User: The target is the DUF5776 domain-containing protein from Rummeliibacillus sp. TYF005.

Target sequence: MNRRNAEKRLFDTPVKKSTSKDSPQVGTNTYYTTNPGKVKLLASCNLYTSVEFNDKTKSGLSYPKGTVFTVNGIKKSKNGVPRLIVSNGKFVLTANKEYVKKV

Starting minibinder sequence: SPETFEEVLEKYEKLFPKAKKIIRKVLKYAKDSPEEQVELFALLMEIVVETAIDEIEEDDDDLSEEEKEEKKKKLKEYAEELVELFEKEVQ

The two are predicted to dock like this:
Amino acid sequence: MNRRNAEKRLFDTPVKKSTSKDSPQVGTNTYYTTNPGKVKLLASCNLYTSVEFNDKTKSGLSYPKGTVFTVNGIKKSKNGVPRLIVSNGKFVLTANKEYVKKV
Amino acid sequence: SPETFEEVLEKYEKLFPKAKKIIRKVLKYAKDSPEEQVELFALLMEIVVETAIDEIEEDDDDLSEEEKEEKKKKLKEYAEELVELFEKEVQ
């Protein structure tokens, strides 16, 4: 009960002044949603064989920080998470801006 | 006499030192894919070339534009040679 009541009060009393630094940019800007053209890895990343990231779809290839990929397109997983299509459509890479940046 | 895969890889590594670890992973993966080995190796070598080109463009060693273009040309040529040598190896 306390948890539900506290959440309602927080959501019902928004603070307008924090728009320049607030969480919506982080929460809504987590992924590239349009084709960035080329990305560079910010950390070691796995390549996948589909937009669904799990042990069955891991390709067995990983690339280190600094690797550059040409992005052929963008598609969404079944849960709506954007993914980058790379290597002429053969592989799929994360679109998470913590792991890739547009170059 | 014709150069071996390892000899061409050493030339590539001198121009782009990060290549050795990446190419060896790619080589292992491609060898496990017998019907698509050459095509797969070539596709993955394109990643190495793109990464090397980006590093040359960001290089602060005061390379001239002519020197940058020659370095890029050599890296593309060596990548093509690696693919050709890989194709011969898997035949």

All structures and outcomes here come from predictions, not from measurements.

The first candidate has E50K in the binder's helix 3. How does it fare?

Model: It is expected to be a weaker binder than the starting design, which remains the baseline. E50 forms a salt bridge with target K38, and the candidate has no reliable pose. Placing one lysine beside another probably turns attraction into repulsion.

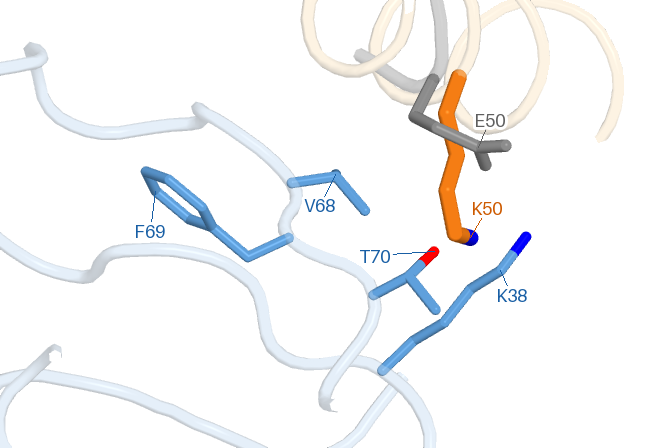
E50K is overlaid on the baseline pose near target K38 and V68, with the old side chain gray, the new one orange and target residues blue. In every panel, a dashed line is a polar contact in that particular model; the discussion ignores those that don't recur across predictions.

User: What about K25F, in helix 2?

Model: Weaker binding is predicted. K25 hydrogen-bonds to S62 in a target loop, which a phenylalanine side chain cannot do. That may be why the candidate finds no convincing placement.

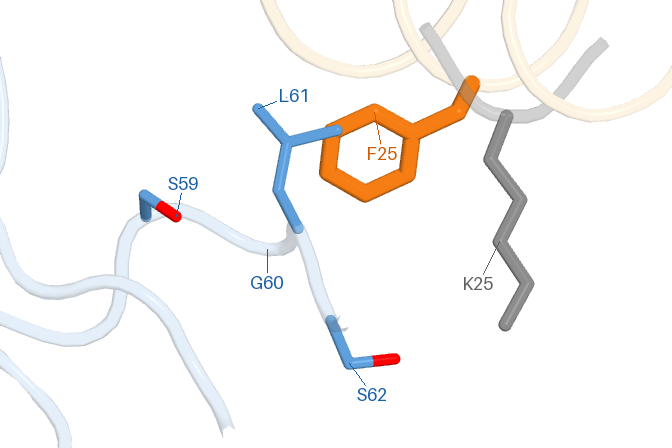
K25F is overlaid near target L61 and S62.

User: And E36P, in helix 3?

Model: This should be a weaker binder. E36 pairs with target K90, whereas proline has no charge and can distort a helix. Either could explain why the pose becomes uncertain.

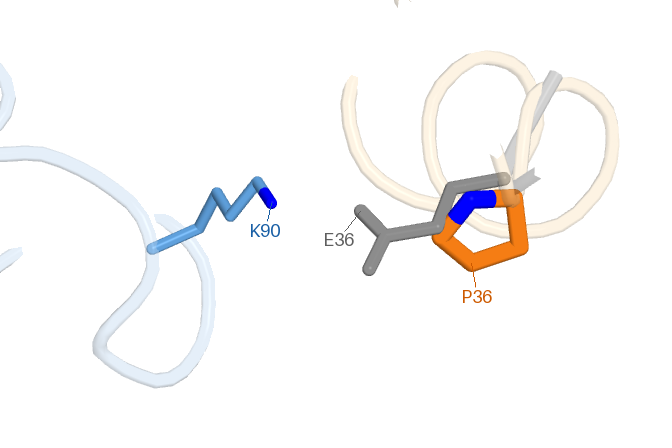
E36P is overlaid near target K90.

User: What if T51V, D54A and E58D come together in helix 3?

Model: Expect a weaker binder. In the baseline, T51 rests on target T67 and hydrogen-bonds to the backbone of V68, while D54 and E58 form salt bridges with target K40. The mutations remove a hydroxyl, delete one acid and shorten the other. No dependable pose emerges, and their effects cannot be separated.

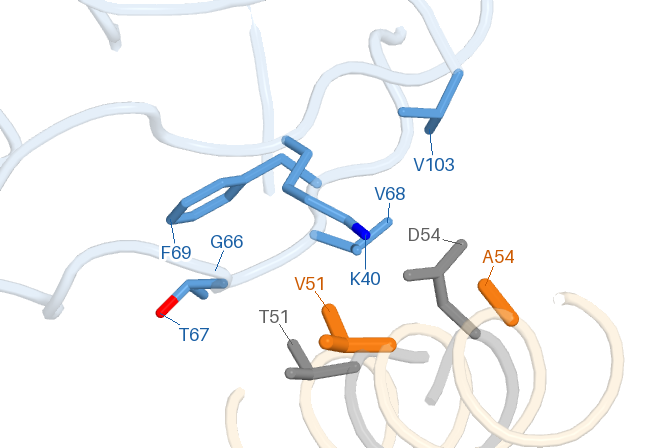
T51V and D54A are overlaid near target K40, T67 and V68.

User: How does I47L do, in the same helix?

Model: It is predicted to bind more weakly. I47 lies against target Y63 and F69. Leucine is equally hydrophobic but branches differently, so the unresolved pose suggests that shape matters here.

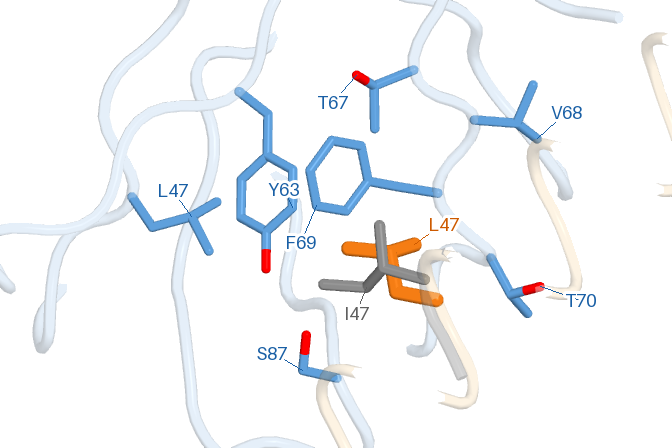
I47L is overlaid near target Y63 and F69.

User: What does Y29V do, in the binder's loop?

Model: It gives a weaker binder in the predictions. Y29 covers target S59, L61 and F91. Valine is probably too small to span that patch, though no trustworthy pose is available to confirm it.

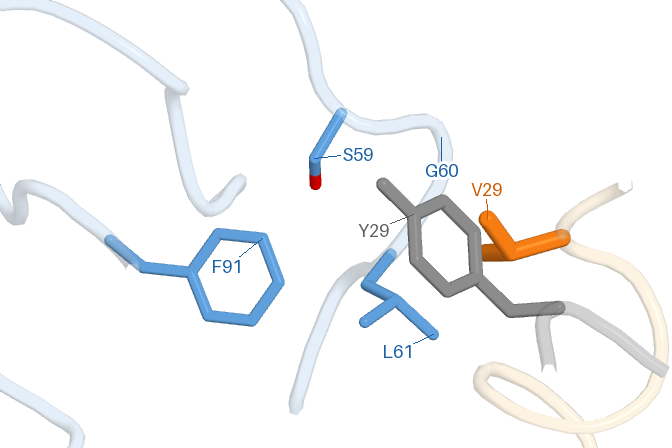
Y29V is overlaid near target S59, L61 and F91.

User: And I22M, I47Y and E50K together?

Model: This candidate is expected to be weaker, too. It alters the packing of I22 on target Y63 and P64 and of I47 on Y63 and F69, and its placement is uncertain. E50K is unfavorable alone, so the other mutations cannot be judged.

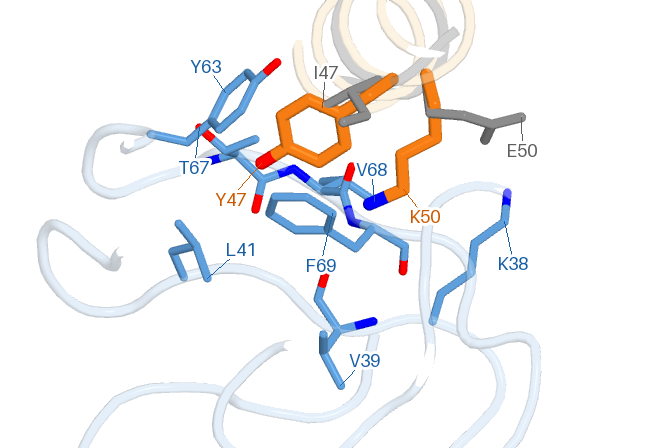
I47Y and E50K are overlaid near target K38, Y63 and F69.

User: What happens with L43W, in helix 3?

Model: It is expected to be a much stronger binder and becomes the baseline. L43 only grazes target S87, N88 and K90, but tryptophan packs against target L47, F69, S87 and F91. Its broad ring seems to fill a largely hydrophobic site that leucine cannot. The pose shifts, adding packing against target K38 and K40 while losing the contacts of I22, K25 and L44 with target Y63, S62 and L61, respectively.

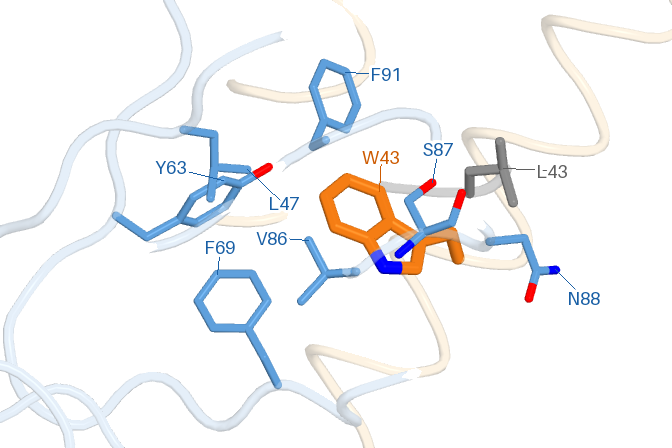
L43W is shown with target L47, F69, S87 and F91.

User: On that baseline, what about K25Q, L44Q and E50V?

Model: Predicted binding is again much stronger, and all three carry forward. K25 only brushes target L61, whereas Q25 packs on it and hydrogen-bonds to the S62 backbone. L44 has no lasting contact, but Q44 rests on target Y63 and hydrogen-bonds to it. V50 gives up the salt bridge to target K38 yet still packs on K38 and V68.

As the pose moves, I22 meets target Y63 and P64 and E39 pairs with target K90, while L40 and D54 lose some packing. The new hydrogen bonds plausibly help, but no single mutation can take the credit.

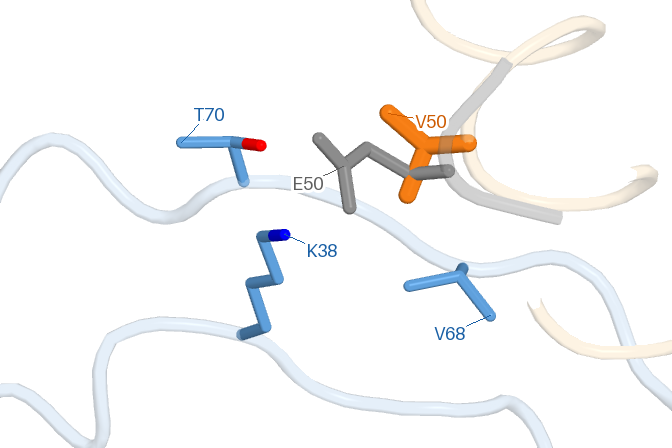
E50V is shown with target K38, V68 and T70.

User: Next, E36Q, E39R and I47L?

Model: A far weaker binder is expected, with no clear pose. E36 has no steady contact in the baseline, but E39R puts a positive charge where an acid paired with target K90, and I47L reshapes the packing on target Y63 and F69. Any of the three could contribute.

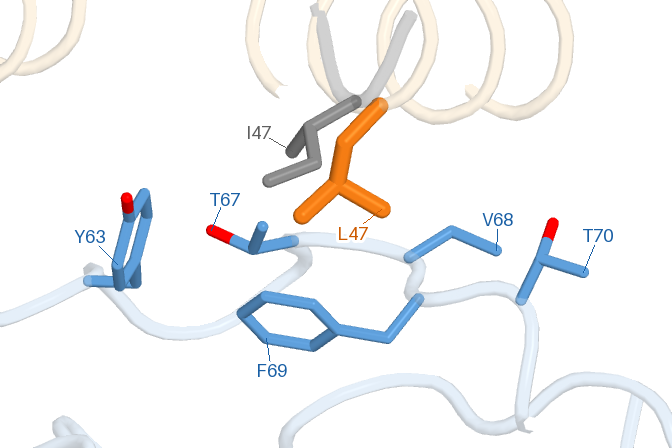
I47L is overlaid near target Y63 and F69.

User: What about E39S alone?

Model: The prediction is a weaker binder. Serine loses the salt bridge to target K90. Binder E36 takes over that pairing, and Y29 and L40 gain packing on target F91 and K90, but this apparently does not compensate.

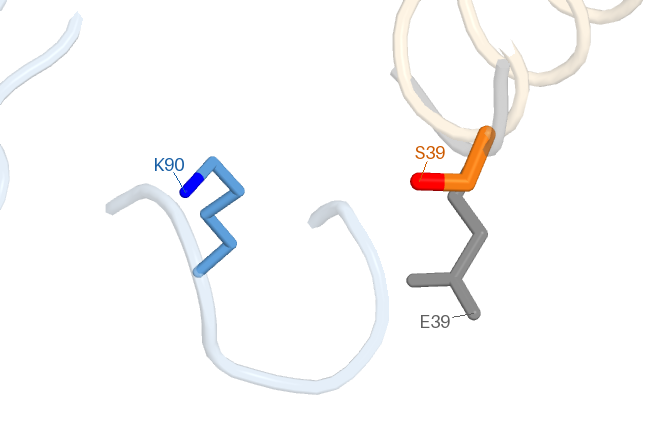
E39S is shown with target K90.

User: And E36I with I47Y?

Model: That pair is expected to bind far more weakly, and its pose is undetermined. Tyrosine may crowd target Y63 and F69, where I47 fits, but replacing E36 could also matter despite its lack of a stable contact.

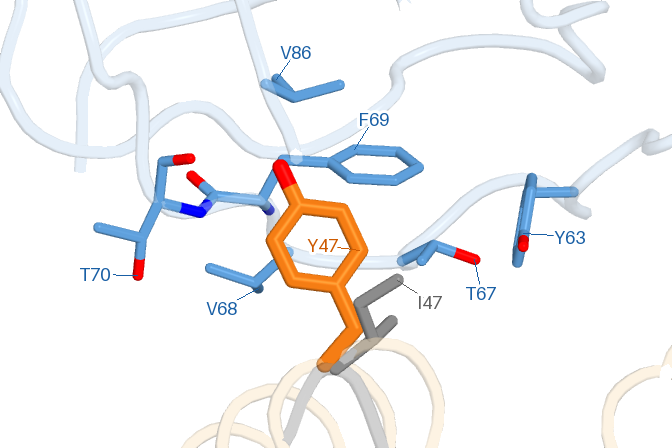
I47Y is overlaid near target Y63 and F69.

User: How does Q25S fare?

Model: It should be a weaker binder. Both the packing on target L61 and the hydrogen bond to the S62 backbone disappear. Serine is polar, but probably too short to reach.

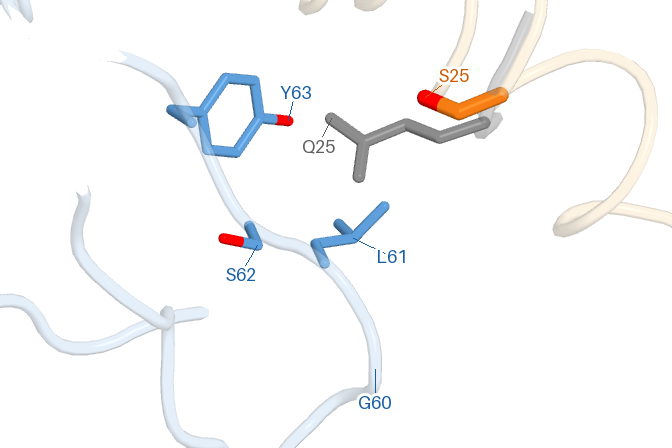
Q25S is shown with target L61 and S62.

User: What about E36S?

Model: Much weaker binding is predicted. Neither side chain contacts the target steadily, and although Q25 loses its packing on target L61, the contacts do not explain so large a drop.

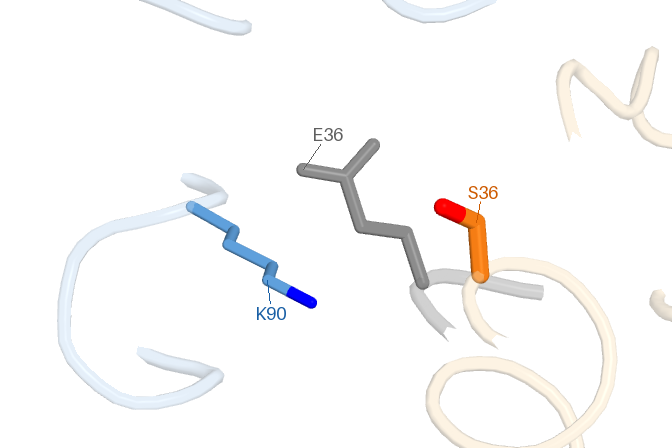
E36S is shown with target K90.

User: And E46N, in helix 3?

Model: It is expected to be a weaker binder. Both residues merely skim target T70, so the contacts offer no reason.

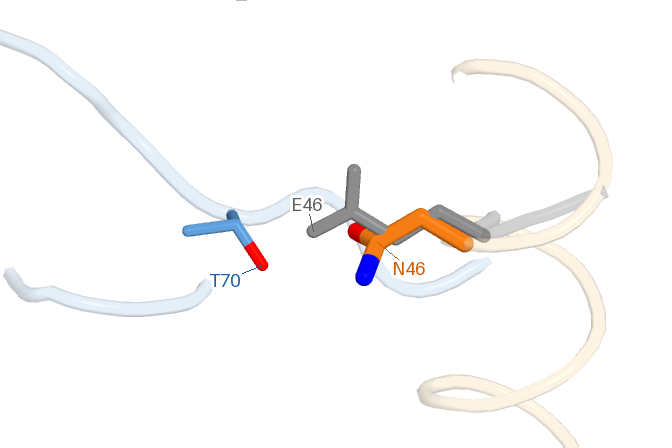
E46N is shown with target T70.

User: What does W43Y do?

Model: It yields a far weaker predicted binder. W43 touches target L47, F69, V86, S87 and F91, while tyrosine keeps only S87. The salt bridge from E39 to target K90 also goes. A smaller, more polar ring seems unable to fill this site.

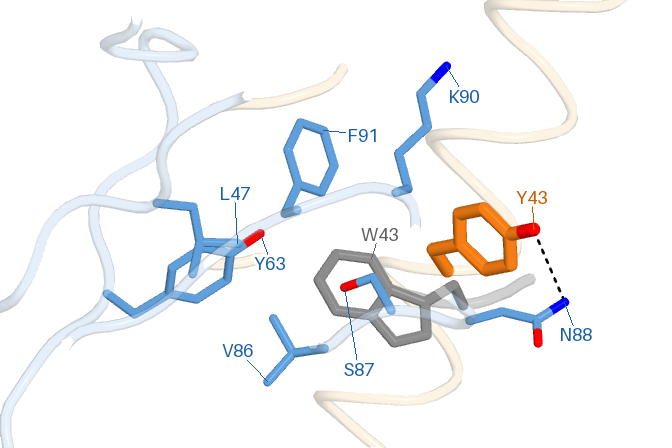
W43Y is shown with target L47, V86, S87 and F91.

User: How about Q44R?

Model: Expect weaker binding. Q44 packs on and hydrogen-bonds to target Y63, but arginine hardly reaches Y63 or L61. Q25 and Y29 also lose their packing on target L61, suggesting that the long, charged side chain unsettles its neighbors.

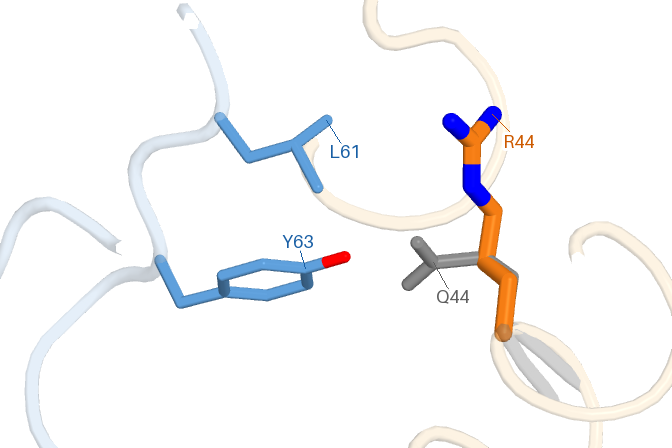
Q44R is shown with target L61 and Y63.

User: And Q44N with I47M?

Model: This candidate is expected to be a stronger binder and becomes the baseline. N44 keeps the hydrogen bond to target Y63, though not the packing. M47 stays on Y63 and trades target F69 for T67. A compact amide and a flexible methionine may fit well together, but neither mutation is tested alone.

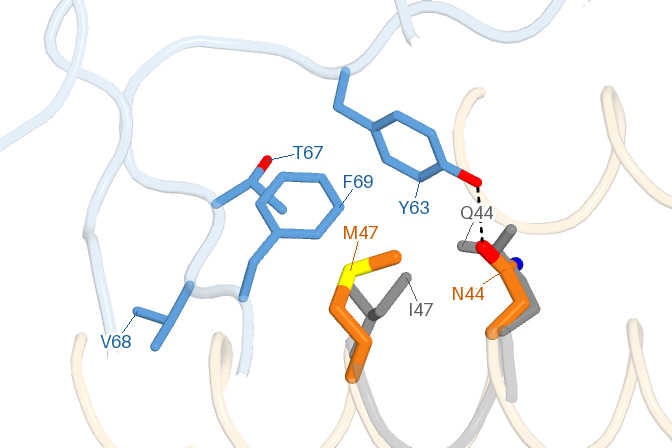
I47M and Q44N are shown with target Y63, T67 and F69.

User: Which design is best overall?

Model: That last candidate, which differs from the start by K25Q, L43W, L44N, I47M and E50V. It has a confidently modelled interface and is expected to be a much stronger binder than the starting design.

Final sequence: SPETFEEVLEKYEKLFPKAKKIIRQVLKYAKDSPEEQVELFAWNMEMVVVTAIDEIEEDDDDLSEEEKEEKKKKLKEYAEELVELFEKEVQ

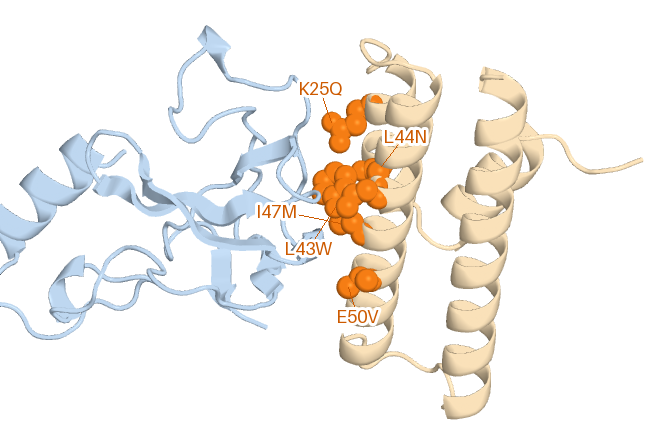
The whole final complex shows the target in pale blue and the binder in pale orange, with side chains that differ from the start as orange spheres.

User: What does this target want from a binder?

Model: Most clearly, the predictions favor tryptophan at binder position 43, against target L47, F69, S87 and F91. Around it they favor hydrophobic cover: Y29 on target L61 and F91, L40 on F91, I22 on Y63 and P64, methionine or isoleucine at 47 on Y63, and V50 on V68.

They also favor neutral hydrogen-bonding side chains of suitable reach: glutamine at 25 for the target's S62 backbone, asparagine or glutamine at 44 for Y63, and T51 for the V68 backbone. Acids suit target K40 and K90, with D54 and E58 meeting the first and D32 the second in the final design. Target K38 does not appear to need an acidic partner.

The predictions argue against lysine at 50, arginine at 44, phenylalanine or serine at 25, valine at 29, leucine or tyrosine at 43, and leucine at 47. They also favor keeping E36, E39 and E46, even where direct contacts do not show why.